# Side-chain edits in a nanobody against CmtR

The target was the HTH-type transcriptional regulator CmtR from Actinomycetes.

Target sequence: MLTIAPEIEVLARFGRALADPIRCRILLALREAPAHPADLAELLGISRTRLSNHLACLRDCGLVVAVPVGRRTRYELADPRLGHALDDLRTAVVAVAADSTCPDAADKNCC

Starting nanobody, numbered sequentially along the chain: QVQLVESGGRLVQTGGSLRLSCAASGDTFSIFVVGWFRQAPGKEREFVAAIWRRDGSTYYADSVAGRFTISRDNAKNTVALQMNSLKPEDTAIYYCAAYALSGDGISKSYWGQGTQVTVSS

The predicted pose of the binder on its target:
């Protein structure tokens, strides 16, 4: 039986979370400041229900935490280093994308 | 505290263009994103566009993508919304909003009074 190393599984989980543009926007917003769900939904232009589903996914993946504050809940990145990683990824991806499509034209959806 | 004042709303004809401006004052260094929202009569307020301070990246609602452009002039603390190819369904009160880190360590939104845009058919 082949067991995937924990660090590889963490990277794969992170990749799956980032595969959705809405979850990317949530993470980038929380990189700037912790926020209540109502303010996040407003800022992102999505319903509270859609936001709640995405937040649950991000929380289950270990990328955000929900912190009770009185009767309300605030969300924030699970670790501030995630914000730095997102910054680096955005910078690197933009630089590559400026050179056009994927090198292997056989599957244009790979990018 | 952040104060926002919109300007530029007026009557235009279908297919026309209009540029809205949002001037920010007060504690503007705490702002991390400025956005435009709109509310048509009898409808809920909806997101239109946003621009982020950190890297200048922009996001648009599907209904305006390709027609509207949000831009920022940091020297003047203003954000503009260039609206091209206007349609009657773009008729609404347009609000500028700023999201800033408050002293509580949590984001807080600030809103302007709105500026009316009317697109005649």
């Amino acid at each position: 039986m082949l067991t995937i190393a924990p660090e590889i599984e963490v990277l794969a989980r992170f990749g799956r979370a980032l595969a959705d543009p809405i979850r990317c926007r949530i993470l980038l917003a929380l990189r700037e400041a912790p926020a209540h769900p109502a303010d996040l939904a407003e800022l992102l232009g999505i319903s509270r229900t859609r936001l709640s589903n995405h937040l649950a996914c991000l929380r289950d993946c270990g990328l955000v935490v929900a912190v009770p504050v009185g009767r309300r809940t605030r969300y924030e990145l699970a670790d501030p280093r995630l914000g730095h990683a997102l910054d680096d990824l955005r910078t690197a991806v933009v630089a590559v994308a400026a050179d056009s499509t994927c090198p292997d034209a056989a599957d244009k959806n790979c990018c | 505290q952040v104060q926002l004042v919109e300007s530029g709303g007026r009557l235009v004809q279908t297919g026309g263009s209009l540029r809205l401006s949002c001037a920010a004052s007060g504690d503007t260094f705490s702002i991390f994103v400025v956005g435009w929202f709109r509310q048509a009569p009898g409808k809920e307020r909806e997101f239109v566009a946003a621009i982020w301070r950190r890297d200048g990246s922009t996001y648009y609602a599907d209904s305006v993508a390709g027609r509207f452009t949000i831009s920022r002039d940091n020297a003047k603390n203003t954000v503009a919304l260039q609206m091209n190819s206007l349609k009657p369904e773009d008729t609404a009160i347009y609000y500028c909003a700023a999201y800033a880190l408050s002293g509580d360590g949590i984001s807080k939104s600030y809103w302007g009074q709105g500026t009316q845009v009317t697109v005649s058919s």

All structures and binding effects here were predicted by a model, and experiments might show something different.

## F32->N and S107->I

The first variant combined F32->N in CDR1 with S107->I in CDR3, and the calculation strongly disfavored it against the starting design, which remained the template. Binder F32 had rested against target E32 and A33, while the backbone of binder S107 had formed a hydrogen bond with that of target P34. The variant could not be placed reliably on the target. Losing the aromatic ring and adding a branched side chain beside a backbone bond were both plausible costs.

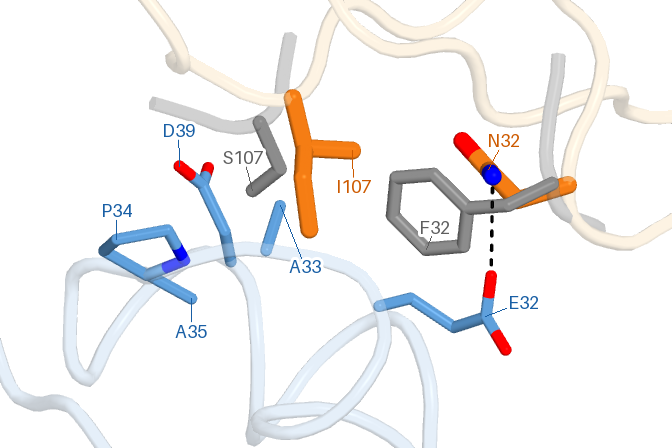
S107->I and F32->N are shown near target E32, A33 and P34, with old side chains in gray, new ones in orange and target residues in blue. The close-ups each come from a single predicted structure, whose polar contacts are dashed; only those that persist from model to model count as bonds in the text.

## V33->A

Shortening a CDR1 side chain through V33->A was strongly favored. Both valine and alanine touched target L43, so removing the methyl branches preserved that hydrophobic contact. Binder Y99 also gained packing against target E42. The smaller residue may have let its neighbors settle closer to the target helix, although these modest changes did not fully explain so large a gain. This variant became the template.

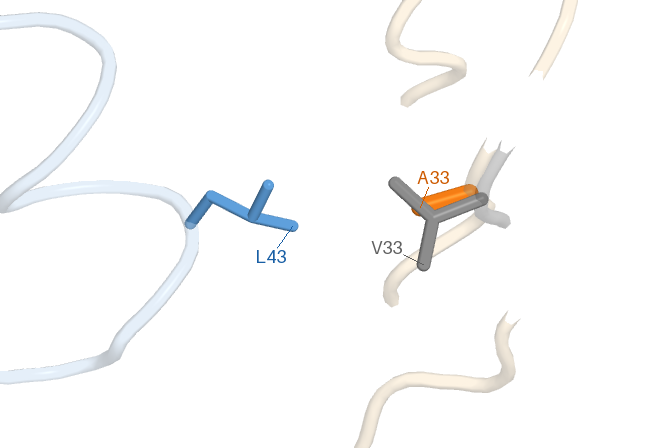
V33->A is shown beside target L43.

## R54->N and S107->N

Pairing R54->N in CDR2 with S107->N in CDR3 was heavily disfavored. Binder R54 had formed a salt bridge with target E32 and packed against both it and the like-charged target R31. Asparagine removed the possible repulsion but also the bridge, leaving a backbone hydrogen bond to target E32.

Binder N107 still bonded to the backbone of target P34, but the direct pairing of the backbones disappeared, and binder I106 lost target A35 and R74. Either edit could have been responsible.

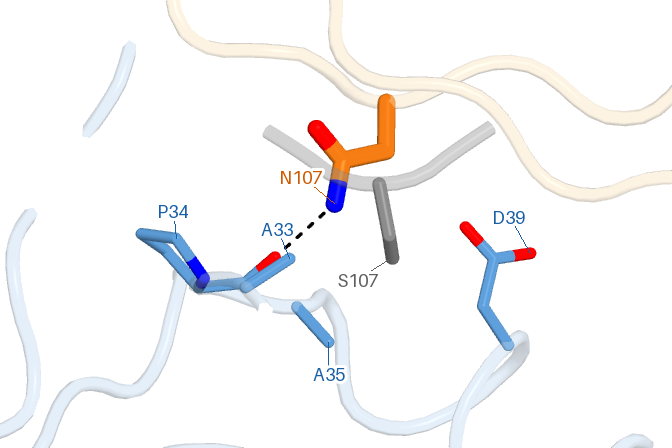
S107->N is shown with target A33, P34, A35 and D39.

## G105->V and S107->Q

The calculation strongly disfavored the CDR3 pair G105->V and S107->Q. Valine, like the glycine before it, only grazed the target. Glutamine gave up the hydrogen bonds to target P34 and merely brushed target D39. Binder S109 gained a hydrogen bond to target E42, while binder A33 lost target L43. Releasing CDR3 from the target's backbone was a likely cost, though the edits were not tested separately.

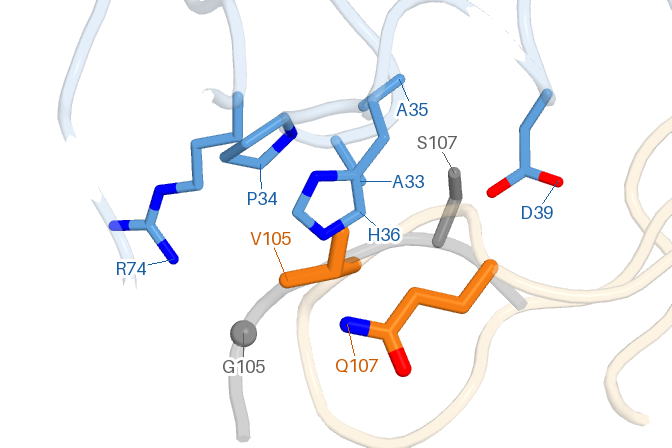
S107->Q and G105->V appear with target A33, P34, D39 and R74.

## D55->Y and G105->K

A variant carrying D55->Y in CDR2 and G105->K in CDR3 was disfavored. Binder D55 had formed a salt bridge with target R90. Tyrosine instead lay against target R31 and E32, with a backbone hydrogen bond to the latter, and the lysine made only glancing contacts.

The nanobody shifted, gaining packing on target L43 and L44 but losing the bridge from binder R45 to target E42. The added hydrophobic contact apparently did not repay the lost charge pairs.

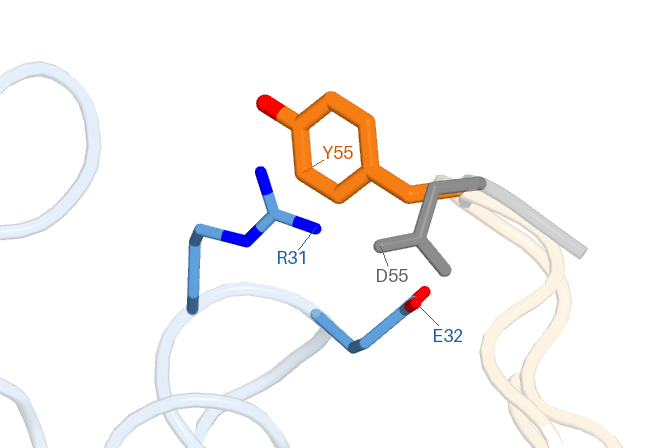
D55->Y is shown with target R31 and E32, with the old binder laid onto the new pose.

## Y99->F

Removing a CDR3 hydroxyl through Y99->F was disfavored by the calculation. Tyrosine had hydrogen-bonded to target E42 and packed against both it and target L43. Phenylalanine kept only the leucine contact. In addition, binder W111 lost target E42 and binder A33 lost target L43. The hydroxyl, a good donor to a carboxylate, probably helped hold this whole patch together.

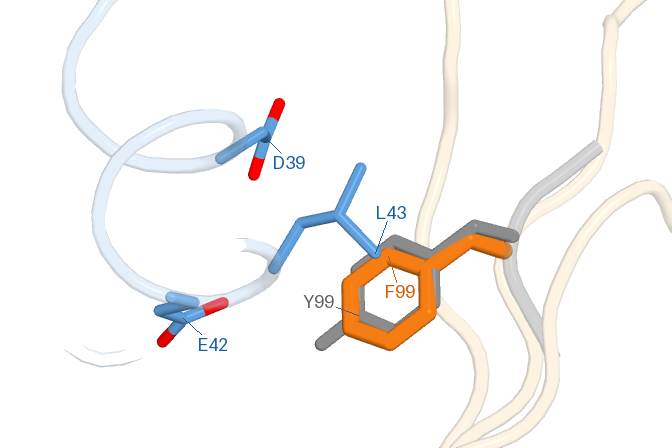
Y99->F is drawn with target D39, E42 and L43.

## F32->W and I106->L

Together, F32->W in CDR1 and I106->L in CDR3 were strongly disfavored. The larger ring kept target A33 and reached target A35 and L43, but left target E32. Binder I106 had lain against target A35, H36 and R74, whereas leucine met target V69 instead.

Binder S107 lost its backbone pairing with target P34, and binder R54 lost its bridge to target E32, although binder D55 gained one to target R31. The altered shapes seemed to disturb neighboring polar contacts even though both positions stayed hydrophobic.

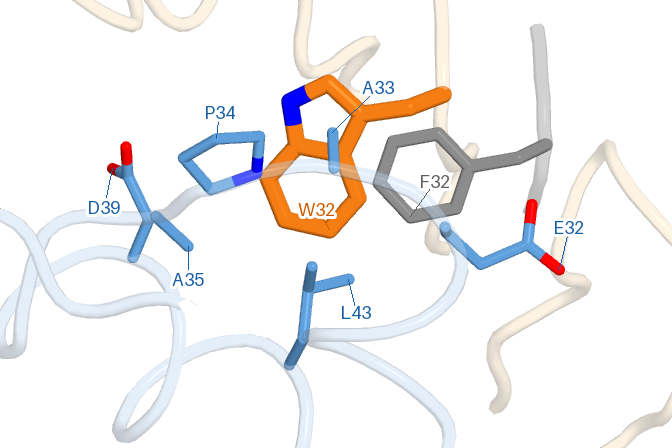
F32->W is shown among target E32, A33, A35 and L43.

## S107->W and S109->P

The calculation favored S107->W with S109->P, both in CDR3. Binder S107 had gripped the target through hydrogen bonds to its P34. Tryptophan kept the backbone pairing there and spread across target A29, E32, A33, A35, D39, L40 and L43, with hydrogen bonding to the backbone at target A29 and A33. An indole plausibly suited this site because alanines leave room for a broad ring, leucines offer nonpolar surface, and backbone carbonyls can accept a bond from its NH.

Proline packed against target D39, which binder S109 had only brushed, and may also have stiffened the loop. Binder F32 moved from target A33 toward target A29 and L43. The gain could not be divided between the edits, and both joined V33->A in the template.

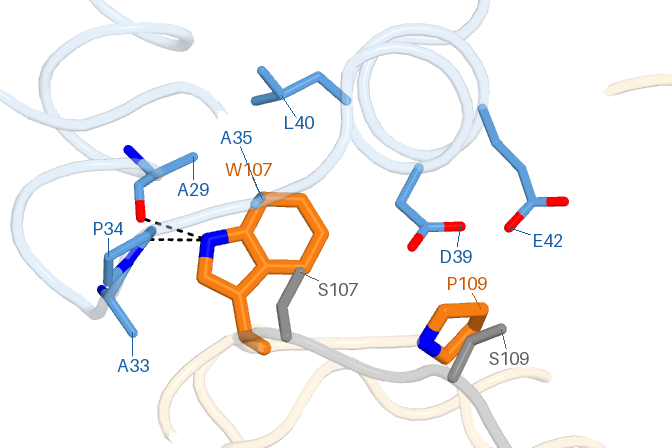
S107->W and S109->P are shown with target A29, A33, P34, A35, D39, L40 and E42.

## A33->H

Enlarging the CDR1 alanine through A33->H was strongly disfavored against the new template. Binder A33 had by then only skimmed target L43, and histidine made fuller contact with it. However, binder R45 lost its bridge to target E42, and binder Y59 lost both its hydrogen bond to the target L43 backbone and its packing on target L44. Together with the valine result, this suggested that bulk here kept other binder residues from seating.

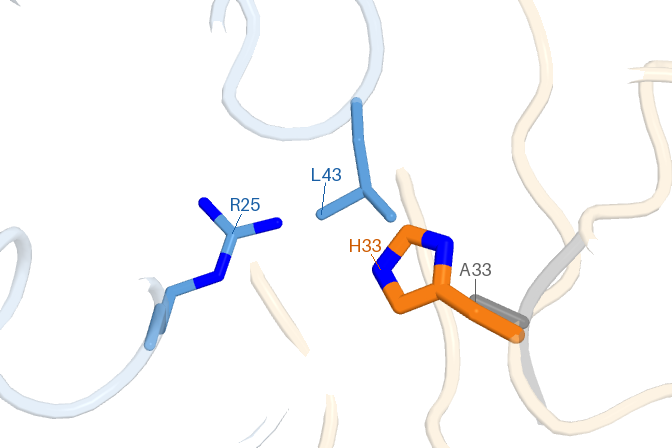
A33->H appears with target R25 and L43.

## W107->R

The single CDR3 edit W107->R was disfavored by a wide margin. Arginine only grazed target D39, retaining none of the tryptophan's packing or hydrogen bonds. The nanobody shifted, and binder I106 took over the backbone pairing with target P34. Despite the acidic target residues nearby, a flexible cation appeared to be a poor substitute for a flat, largely nonpolar ring.

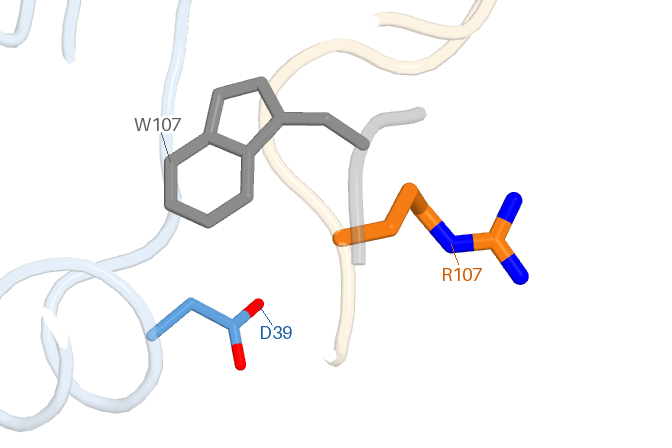
W107->R is shown near target D39, with the old binder superimposed on the new pose.

## Y59->L and Y99->W

The calculation heavily disfavored Y59->L in CDR2 combined with Y99->W in CDR3. Leucine kept contact with target L44 but lost target R25 and the hydrogen bond to the target L43 backbone. Tryptophan packed on target E42 and L43, yet bonded to the backbone of target D39 in place of target E42. Binder W52 also moved off target L28 and A29. Losing the glutamate bond echoed Y99->F, though the leucine may have contributed as well.

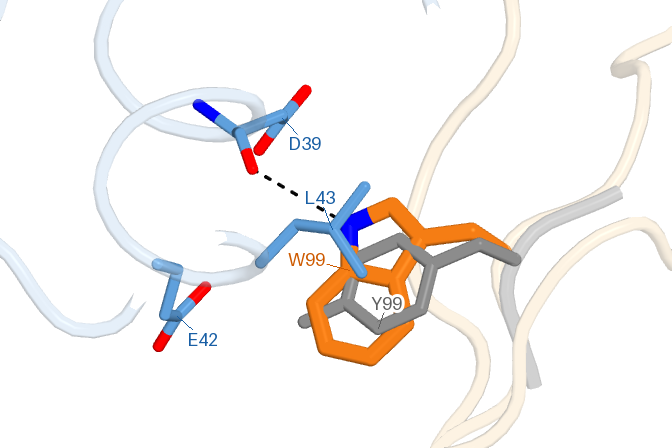
Y99->W is drawn beside target D39, E42 and L43.

## S57->G and Y99->Q

With S57->G in CDR2 and Y99->Q in CDR3, the variant was strongly disfavored. In the template, binder S57 had hydrogen-bonded to target R25, while binder Y99 had bonded to target E42 and leaned on target L43. No dependable pose emerged, so the new contacts were unknown. Glycine lacks the serine hydroxyl and glutamine lacks the tyrosine ring, and either loss might have mattered.

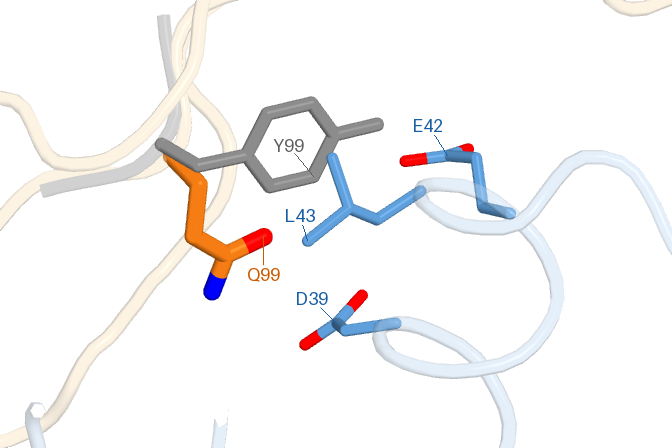
Y99->Q is shown with target D39, E42 and L43, with the variant laid onto the earlier design's pose.

## F32->Y

Adding a hydroxyl in CDR1 through F32->Y was strongly disfavored by the calculation. Phenylalanine had touched target A29, E32 and L43, whereas tyrosine lay against target E32 and A33. Binder W107 lost target A29, and binder W52 lost target R25 and L28. The hydroxyl probably fitted poorly where these aromatic side chains shared a nonpolar surface, displacing its own ring and its neighbors.

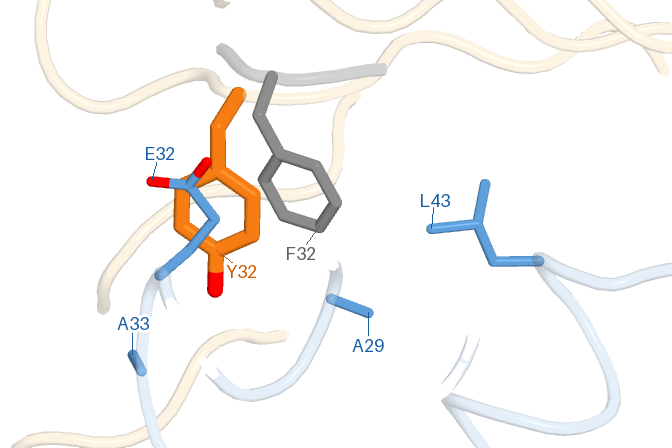
F32->Y appears among target A29, E32, A33 and L43.

## L101->Y and P109->Y

The CDR3 edits L101->Y and P109->Y were together heavily disfavored. Binder L101 had made only slight contact with target A33, and binder P109 had rested on target D39. The variant's position on the target was too uncertain for contacts to explain the result. Crowding by the rings and loss of proline's backbone restraint were both possible causes.

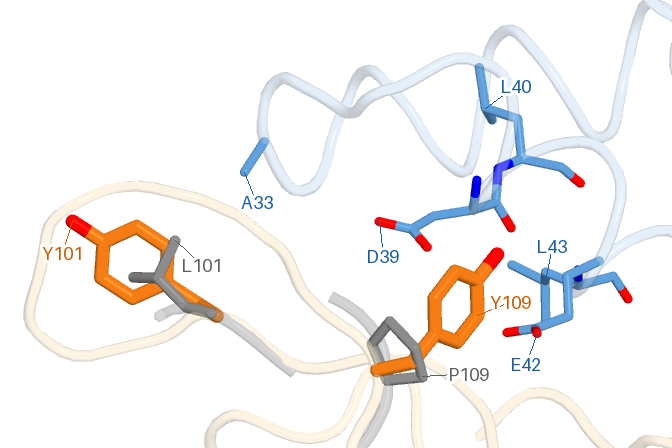
L101->Y and P109->Y are shown near target A33, D39, E42 and L43, with the variant placed on the earlier design's pose.

## Y59->Q

The calculation neither favored nor disfavored Y59->Q in CDR2, and the template kept its tyrosine. Glutamine preserved packing against target R25 and bonded to the backbone of target L44 rather than target L43. It gave up packing on target L44, which binder W52 picked up. The ring thus seemed dispensable when a polar side chain could still reach the target's backbone.

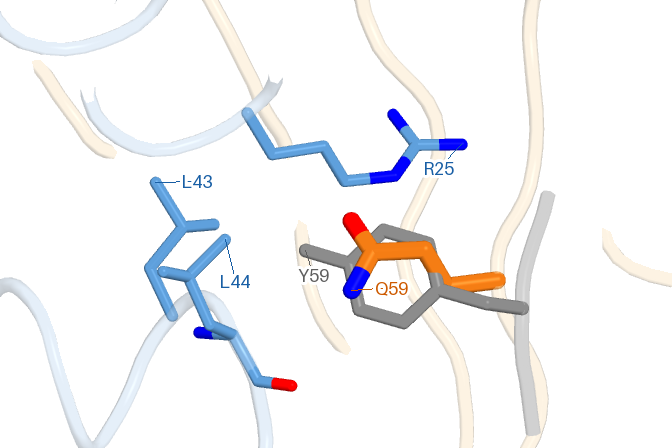
Y59->Q is drawn with target R25, L43 and L44.

## F32->L and W107->S

Combining F32->L in CDR1 with W107->S in CDR3 was strongly disfavored. Both rings had covered target A29, E32 and L43, but leucine only brushed target A33 and serine scarcely reached target D39. The nanobody shifted, and binder W52 left target R25 and L28. Serine did not recover its earlier bonds to target P34, perhaps because the loop now contained binder P109. Loss of the shared aromatic packing was the likeliest explanation for the outcome.

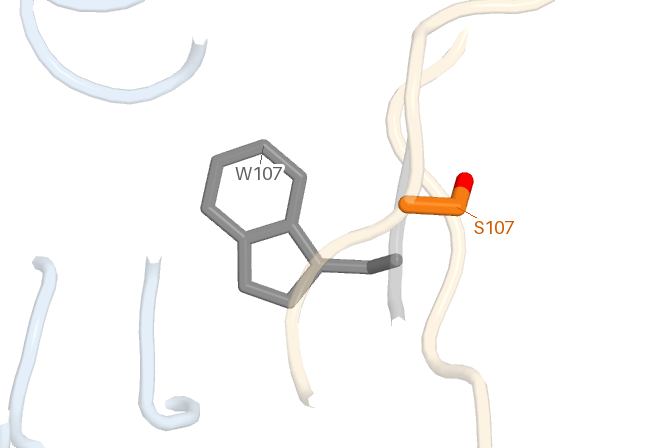
W107->S is shown with the old binder laid onto the new pose and no target residue close enough to draw.

## I106->M and P109->L

The calculation disfavored the CDR3 pair I106->M and P109->L by a large margin. Methionine kept the isoleucine's contacts with target P34 and H36 and added target A35 and R74. Leucine lost the proline's packing on target D39 and only grazed target E42. Meanwhile, binder F32 lost target A29 and L43, and binder W52 lost target R25. Extra contact at the edge apparently could not offset disruption at the center.

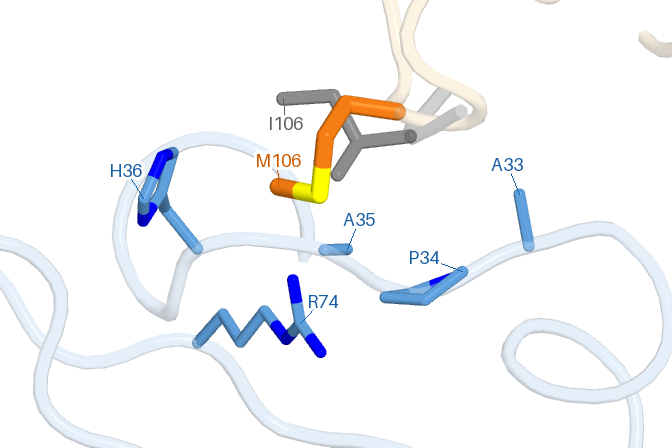
I106->M is shown with target P34, A35, H36 and R74.

## The design with V33->A, S107->W and S109->P

The best design overall carried V33->A, S107->W and S109->P. It was strongly favored over the starting nanobody, and its interface was predicted with confidence.

Final sequence: QVQLVESGGRLVQTGGSLRLSCAASGDTFSIFAVGWFRQAPGKEREFVAAIWRRDGSTYYADSVAGRFTISRDNAKNTVALQMNSLKPEDTAIYYCAAYALSGDGIWKPYWGQGTQVTVSS

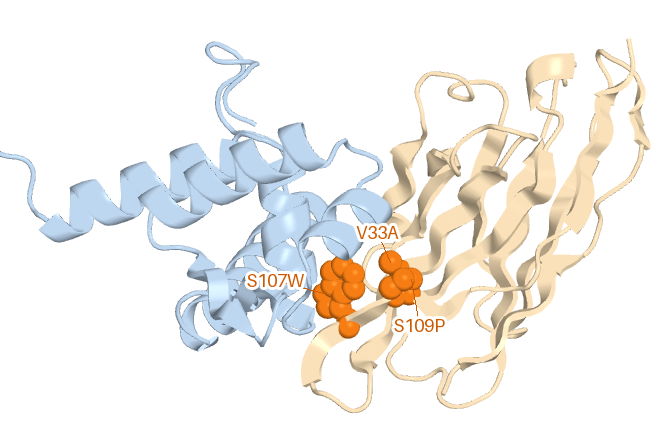
The final complex is shown with the target in pale blue, the binder in pale orange, and the side chains from V33->A, S107->W and S109->P as orange spheres.

## What the predictions favored against CmtR

The predictions favored an aromatic cluster of binder F32, W52 and W107 over the nonpolar surface around target A29 and L43. Tryptophan at binder position 107, introduced alongside P109, combined broad packing with hydrogen bonds to the target's backbone. Phenylalanine was preferred to tyrosine at binder position 32, and a small alanine to valine or histidine at position 33.

Polar contacts surrounded this cluster. Target E42 took a hydrogen bond from binder Y99, a salt bridge from binder R45, and packing from framework F37 and W111. Binder R54 bridged to target E32 and D87, while binder position 59 accepted tyrosine or glutamine, each able to bond to the target's backbone. Binder W52 and the framework were never edited, and R54 never alone, so their roles were inferred mainly from modelled contacts.

Single edits argued against bulk at binder position 33, an added hydroxyl at 32, a missing hydroxyl at 99 and arginine at 107. More generally, new contacts did not improve predicted binding when they came at the expense of the aromatic cluster, the backbone pairing with target P34 or the polar contacts with target E42.